# Mutating a nanobody against a pentapeptide repeat protein

The target is a pentapeptide repeat-containing protein from Actinomycetes.

Target sequence: MIDLPGATRKSFAGLDLRHATLDRRFFKLCDFRGADLRGASLRGVSFGGCDLREADLRDTDLSYATFGPVRTHDPSFGRTDVTGALWQGAVLRGVTAEDVVGWPHEAAM

Starting nanobody, numbered sequentially along the chain: QVQLVESGGGLVQAGGSLRLSCAASGFIENIAIMYWYRQAPGKEREWVAAIEVVNGRTRYADSVKGRFTISRDNAKNTVYLQMNSLKPEDTAVYYCNVFTLDDYGRSGHYWGQGTQVTVSA

Co-folded model of the target and the binder:
């Protein structure tokens, strides 16, 4: 279980995080590539500049989650990337997405 | 506070190769992204390449894709730029830059003093 407010520059890549509770936690510049988050509670979680490529977000509760950038000197860096993530069954009520790589346009609606 | 020292520049003929190094010291624990920039005479400084520390992801400016490779030595917080198939338009002062982010969300950027690369026709 990940339970560190303001966690930064940490890797959770490939971890089995199914049914984890990460509600309202903040992750900045963290690596979640290929992490299995199926069924996790992620209510109000903040992903700032995180690498979520190929993460499995199916059946998650992402109500009021925030996906956005970390401001860097170069605006082309520090973006959260969800390319290849799986979203089926995810609850997206109130989700905010800003400047996210790979965010499907239809999901933002 | 982070200090950066670039090395490895020099004069090379077109088609040649050089390897630049940037050694970081000081509070290097908070380095999150390492960059190479360059500035040619009379032009604005431009981004060349970047590597994210935690995931190893690399990105390149279109002008150098396929010719330049950024890499990092995990043990020493040294970043490298392998420059192959050099062209005269690659002539510039090359700068190392890092983005830091601490556990409290405070960020910083630090610059080296640069190393000259000159590519003759």
């Amino acid at each position: 279980m990940i339970d560190l407010p303001g966690a930064t520059r940490k890797s959770f890549a490939g971890l089995d995080l199914r049914h984890a509770t990460l509600d309202r936690r903040f992750f900045k510049l963290c690596d979640f590539r290929g992490a299995d988050l199926r069924g996790a509670s992620l209510r109000g979680v903040s992903f700032g500049g995180c690498d979520l490529r190929e993460a499995d977000l199916r059946d998650t509760d992402l109500s009021y989650a925030t996906f956005g950038p970390v401001r860097t000197h170069d605006p082309s860096f520090g973006r959260t990337d969800v390319t290849g993530a799986l979203w089926q069954g995810a609850v997206l009520r109130g989700v905010t997405a800003e400047d996210v790589v790979g965010w499907p346009h239809e999901a933002a609606m | 506070q982070v200090q950066l020292v670039e090395s490895g520049g020099g004069l090379v003929q077109a088609g040649g190769s050089l390897r630049l190094s940037c050694a970081a010291s000081g509070f290097i624990e908070n380095i999150a992204i390492m960059y190479w920039y360059r500035q040619a005479p009379g032009k604005e400084r431009e981004w060349v390449a970047a590597i994210e520390v935690v995931n190893g992801r690399t990105r390149y400016a279109d002008s150098v894709k396929g010719r330049f490779t950024i890499s990092r030595d995990n043990a020493k917080n040294t970043v490298y730029l392998q420059m192959n198939s050099l062209k005269p338009e690659d002539t510039a002062v090359y700068y190392c830059n890092v983005f830091t982010l601490d556990d409290y969300g405070r960020s910083g950027h630090y610059w080296g003093q640069g190393t000259q690369v000159t590519v003759s026709a």

All structures and binding effects here are computed rather than measured, and may be mistaken.

## Design 1: E29S

Q: Does E29S make this nanobody a better binder?

A: No, it is predicted to be a much worse one. The binder's E29, in CDR1, makes a backbone hydrogen bond to target R9. Serine could offer the same backbone, yet the variant has no reliable placement on the target, so that contact alone doesn't explain the loss.

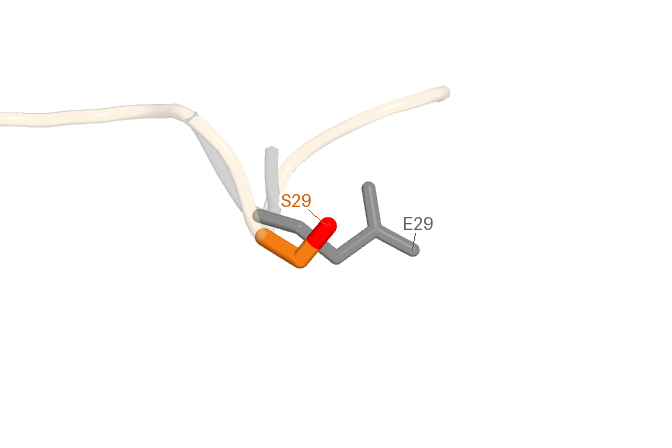
E29S, with the old side chain gray and the new one orange; target residues, blue when shown, are too distant to be drawn. Each close-up shows one of several predicted models, with close polar atoms joined by dashes; the text follows the consensus of the predictions, so the two can differ.

## Design 2: R106N

Q: Does R106N weaken the interaction with the target?

A: No, the predicted interaction tightens, and this becomes the running best. Neither residue at this CDR3 position keeps a steady hold on the target, so contacts don't explain the gain. Shedding a positive charge might help against a site containing several arginines and lysines.

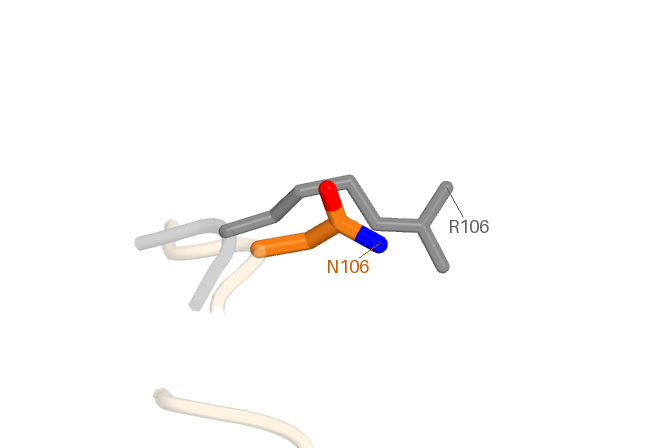
R106N, with no target residue near enough to draw.

## Design 3: H109K

Q: Is H109K an upgrade?

A: No, it is a large predicted downgrade and is dropped. H109, in the binder's CDR3, rests against target T72 and H73 and hydrogen-bonds to the latter, including its backbone. With lysine, no dependable binding arrangement emerges. A flexible chain tipped with an amine may substitute poorly for the flat ring.

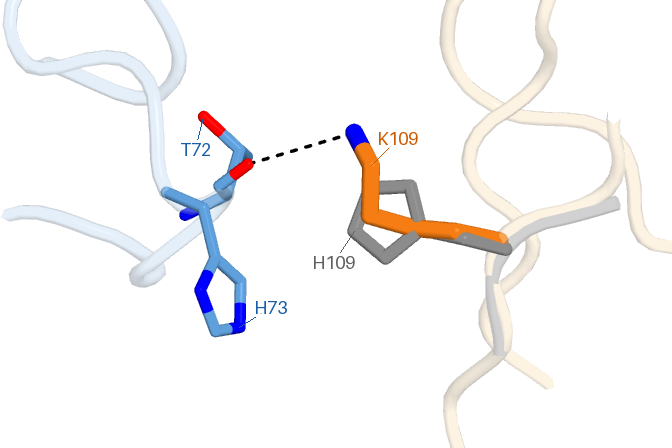
H109K beside target T72 and H73.

## Design 4: N55H

Q: Which way, if any, does N55H move binding?

A: Sharply downward in the prediction, so N55 stays. This CDR2 residue touches target D31 and hydrogen-bonds to target D51, whereas the histidine variant cannot be placed with confidence. The larger ring may not fit where the compact amide does.

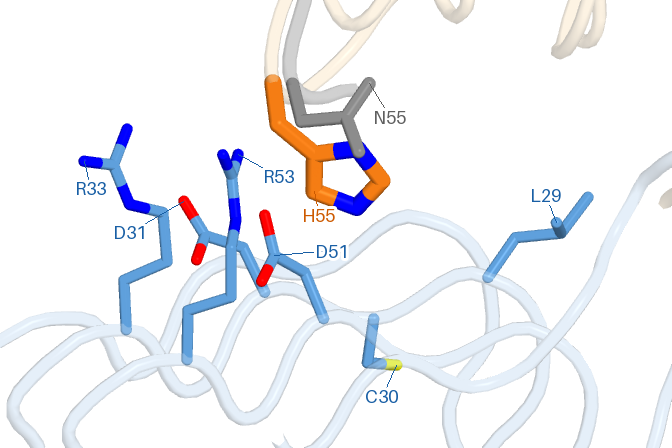
N55H among target residues including D31, R33, D51 and R53.

## Design 5: R59F

Q: Does R59F make a better binder?

A: No, modelled binding is much worse, and R59 is kept. This CDR2 arginine lies against target F77. Pairing two aromatic rings sounds reasonable, but the variant finds no convincing fit. Arginine may contribute an attraction between its positive charge and the ring's face.

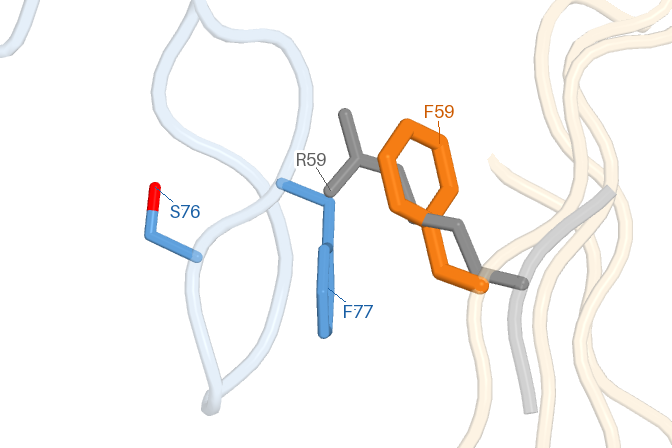
R59F next to target S76 and F77.

## Design 6: N97D

Q: Does N97D loosen the binder's hold on the target?

A: No, the hold is predicted to tighten, and N97D joins R106N in the running best. At the base of CDR3, asparagine only grazes target H73, while aspartate sits against it and forms a hydrogen bond. The carboxylate is plausibly a better acceptor for histidine.

Nearby contacts shift too. Binder Y35 now meets target H73 and binder Y37 hydrogen-bonds to target D74, while binder H109 loses its bond to the target H73 backbone.

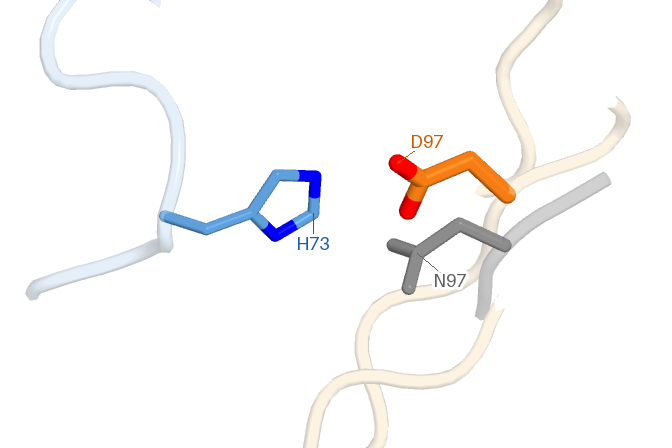
N97D beside target H73.

## Design 7: R57L

Q: Is R57L an upgrade?

A: No, it is computed to be a steep downgrade, so R57 remains. This CDR2 arginine leans on target R53, despite their like charges, and forms a salt bridge with target D81. Leucine loses the bridge and hardly reaches R53. Those interactions seem to outweigh any repulsion.

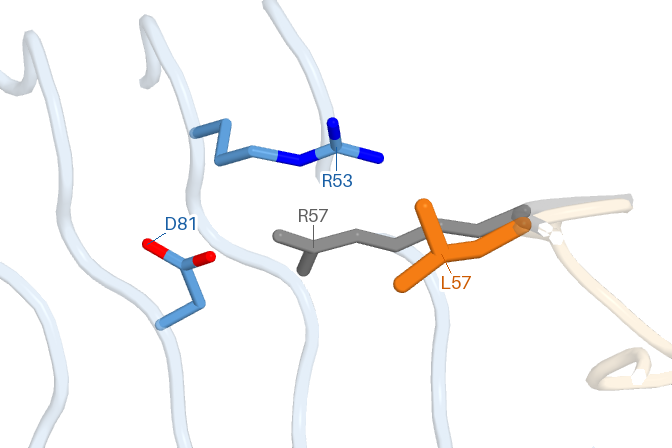
R57L with target R53 and D81.

## Design 8: H109R

Q: In which direction, if any, does H109R shift binding?

A: Neither: predicted binding is about the same, and the running best keeps H109. Arginine still touches target H73 but lacks histidine's hydrogen bond to it. Binder Y37 also loses its bond to target D74, while binder I33 gains contact with target T72 and binder D103 bonds to target T8.

These changes may cancel out. Arginine's flat tip might mimic the ring better than lysine does, though lysine was tried before N97D was present.

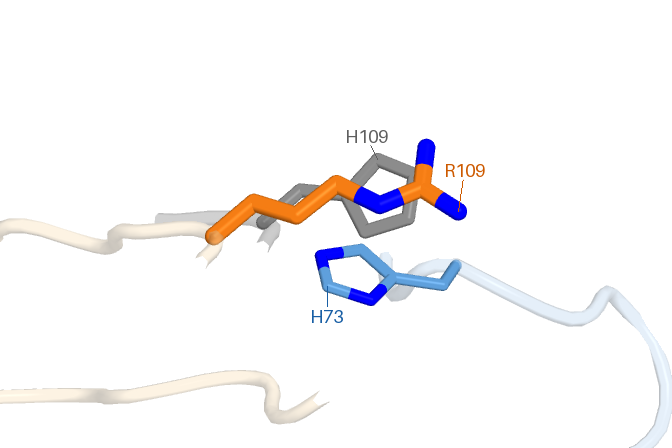
H109R beside target H73.

## Design 9: F99R

Q: Does F99R make the nanobody a better binder?

A: No, it is expected to bind far less well, and F99 stays. This CDR3 ring nestles against target L29, V70 and T72. Arginine leaves that patch and only brushes target H73 and D74, probably because a charge suits the largely nonpolar surface poorly. The interface also rearranges, with binder A32 trading target R9 for F77, and binder Y35 trading target H73 for D74.

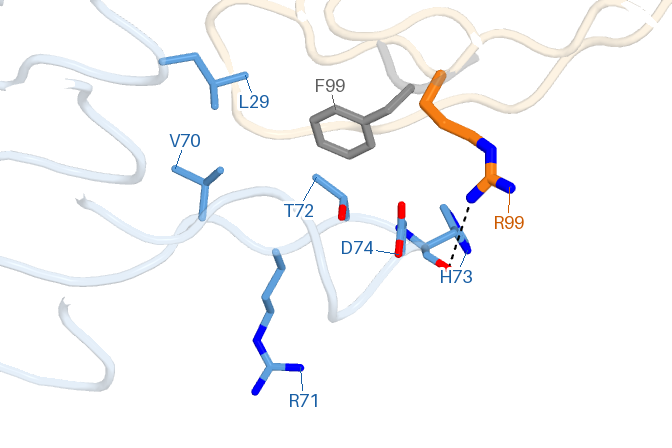
F99R with target L29 and the stretch from V70 to D74.

## Design 10: D102E

Q: Does D102E weaken the interaction?

A: Yes, the predicted interaction weakens greatly, so D102 is retained. This CDR3 residue only skims target T8 and R9, yet lengthening it by one carbon leaves the binder's placement uncertain. The charge is unchanged, and the contacts offer no clear explanation.

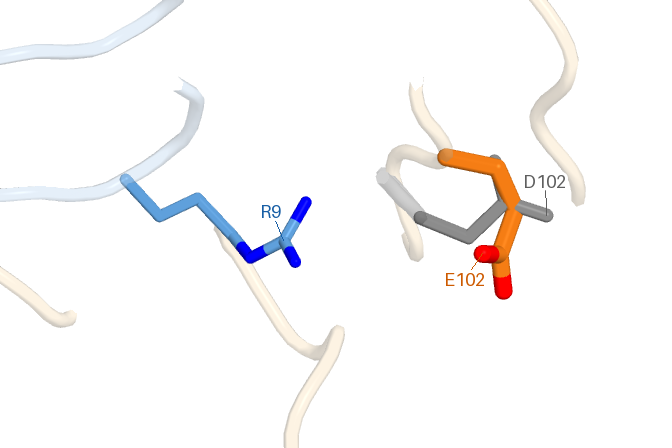
D102E near target R9.

## Design 11: V54E

Q: Is V54E an upgrade?

A: No, it is a major predicted downgrade and is discarded. V54, in CDR2, fits against target R9, S11 and D31, and the glutamate variant has no well-defined docking. Although glutamate could pair with R9, it may be too long for the space or repelled by D31.

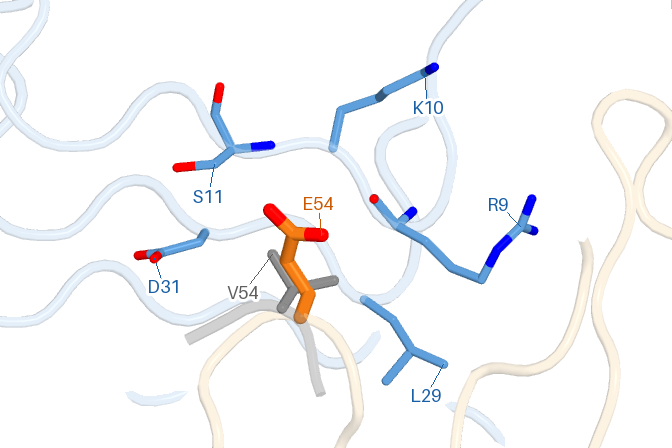
V54E among target R9, K10, S11, L29 and D31.

## Design 12: I33F

Q: Which way, if any, does binding move with I33F?

A: Upward: predicted binding improves, and I33F enters the running best. In CDR1, isoleucine scarcely reaches target T72 and F77, whereas phenylalanine settles against target L29, T72 and G78. The bigger ring appears to fill spare room, although binder F99 gives up its own contact with target L29.

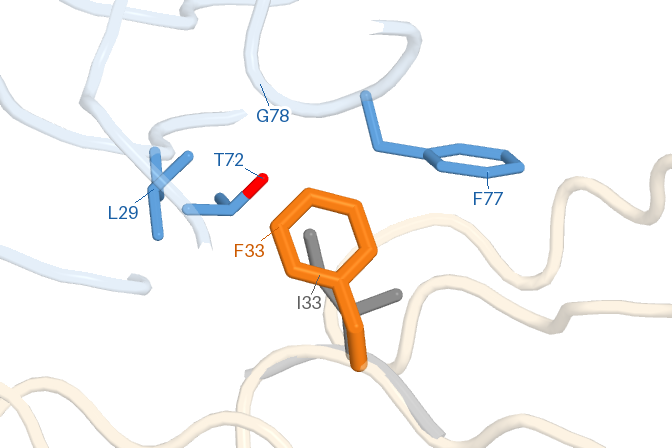
I33F with target L29, T72, F77 and G78.

## Design 13: V98H

Q: Does V98H give a better binder?

A: No, a much worse one by prediction, so V98 stays. This CDR3 valine makes only glancing contact with target H73, yet histidine yields no trustworthy complex. The contacts say little here; perhaps valine supports the loop's base.

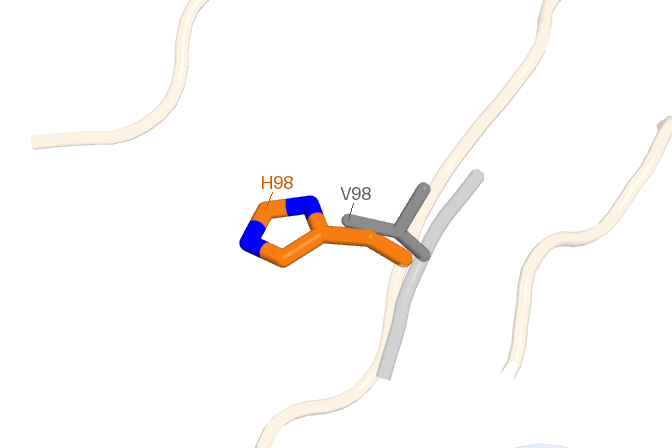
V98H, with no target residue close enough to show.

## Design 14: Y35D

Q: Does Y35D weaken the interaction?

A: Yes, the modelled interaction weakens severely, and Y35 is kept. This CDR1 tyrosine presses against target H73 and F77. With aspartate, the binder has no assured position, probably because a short, charged side chain cannot replace a broad ring against two aromatic neighbours.

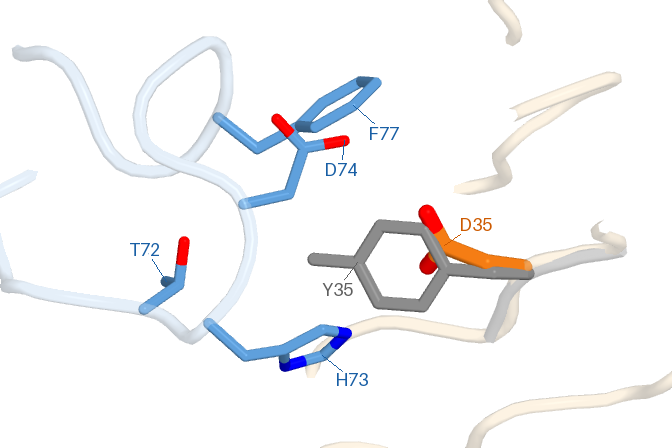
Y35D laid onto the earlier design's pose, with target T72, H73, D74 and F77.

## Design 15: I31E

Q: Is I31E an upgrade?

A: No, it is a large computed downgrade and is left behind. I31, in CDR1, touches target R9 only lightly, but the glutamate variant cannot be reliably positioned. So faint a contact doesn't account for this; the new charge may disturb the loop's own packing.

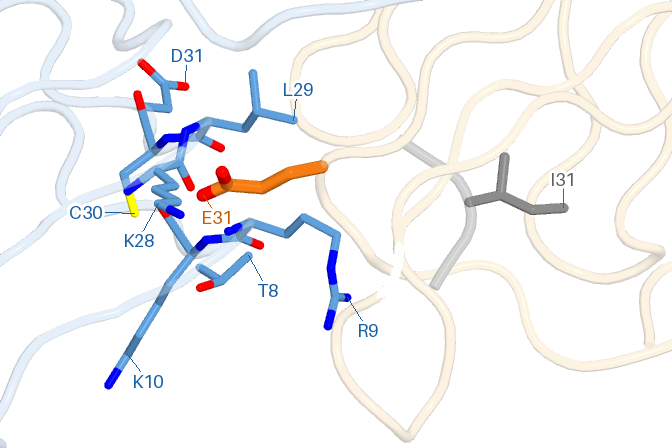
I31E laid onto the earlier design's pose, with target residues including R9, K10, L29 and D31.

## Design 16: T100V

Q: In which direction, if any, does T100V change binding?

A: Downward: predicted binding deteriorates, so T100 remains. Neither residue at this CDR3 position consistently touches the target, and binder H109 even regains its bond to the target H73 backbone. The contacts don't explain the decline, though threonine's hydroxyl may help shape the loop.

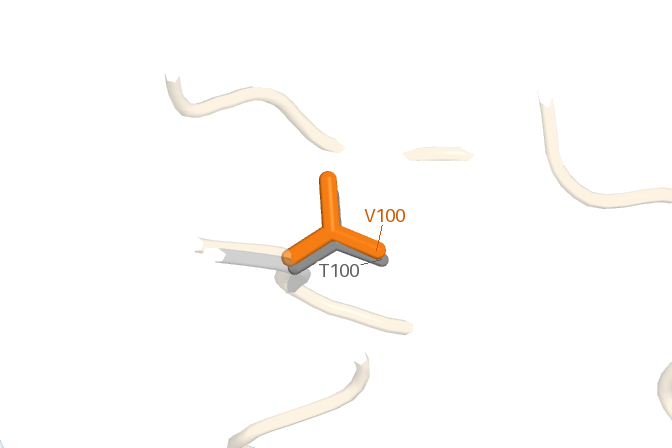
T100V, with no target residue within drawing range.

## The final design: I33F, N97D and R106N

The best design carries these three mutations. It is predicted to bind far better than the starting nanobody, with a confidently modelled interface.

Final sequence: QVQLVESGGGLVQAGGSLRLSCAASGFIENIAFMYWYRQAPGKEREWVAAIEVVNGRTRYADSVKGRFTISRDNAKNTVYLQMNSLKPEDTAVYYCDVFTLDDYGNSGHYWGQGTQVTVSA

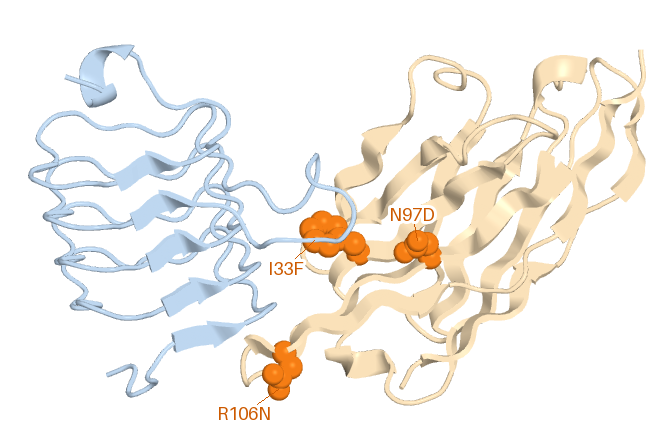
The final complex, with the target pale blue, the binder pale orange and the side chains changed by I33F, N97D and R106N as orange spheres.

## What this target wants from a binder

The predictions favor aromatic rings at binder positions 33, 35 and 99, covering target L29 and the loop residues from V70 to G78. Binder W47, A50 and R59 join Y35 around target F77.

Polar partners complete the site. Binder D97 and H109 hydrogen-bond to target H73, and binder Y37 to target D74. In CDR2, the favored residues are a small nonpolar V54, an amide at N55 for target D51, and a positive R57 for target D81. Target R9 is held by binder E29, N30 and L101 and a salt bridge from binder D103.

The predictions argue against charges replacing binder I31, Y35, V54 or F99, nonpolar replacements for R57 or R59, histidine at 55 or 98, and lysine at 109. Positions with little side-chain contact deserve care too: the predictions favor asparagine over arginine at 106, and keeping the binder's E29, T100 and D102.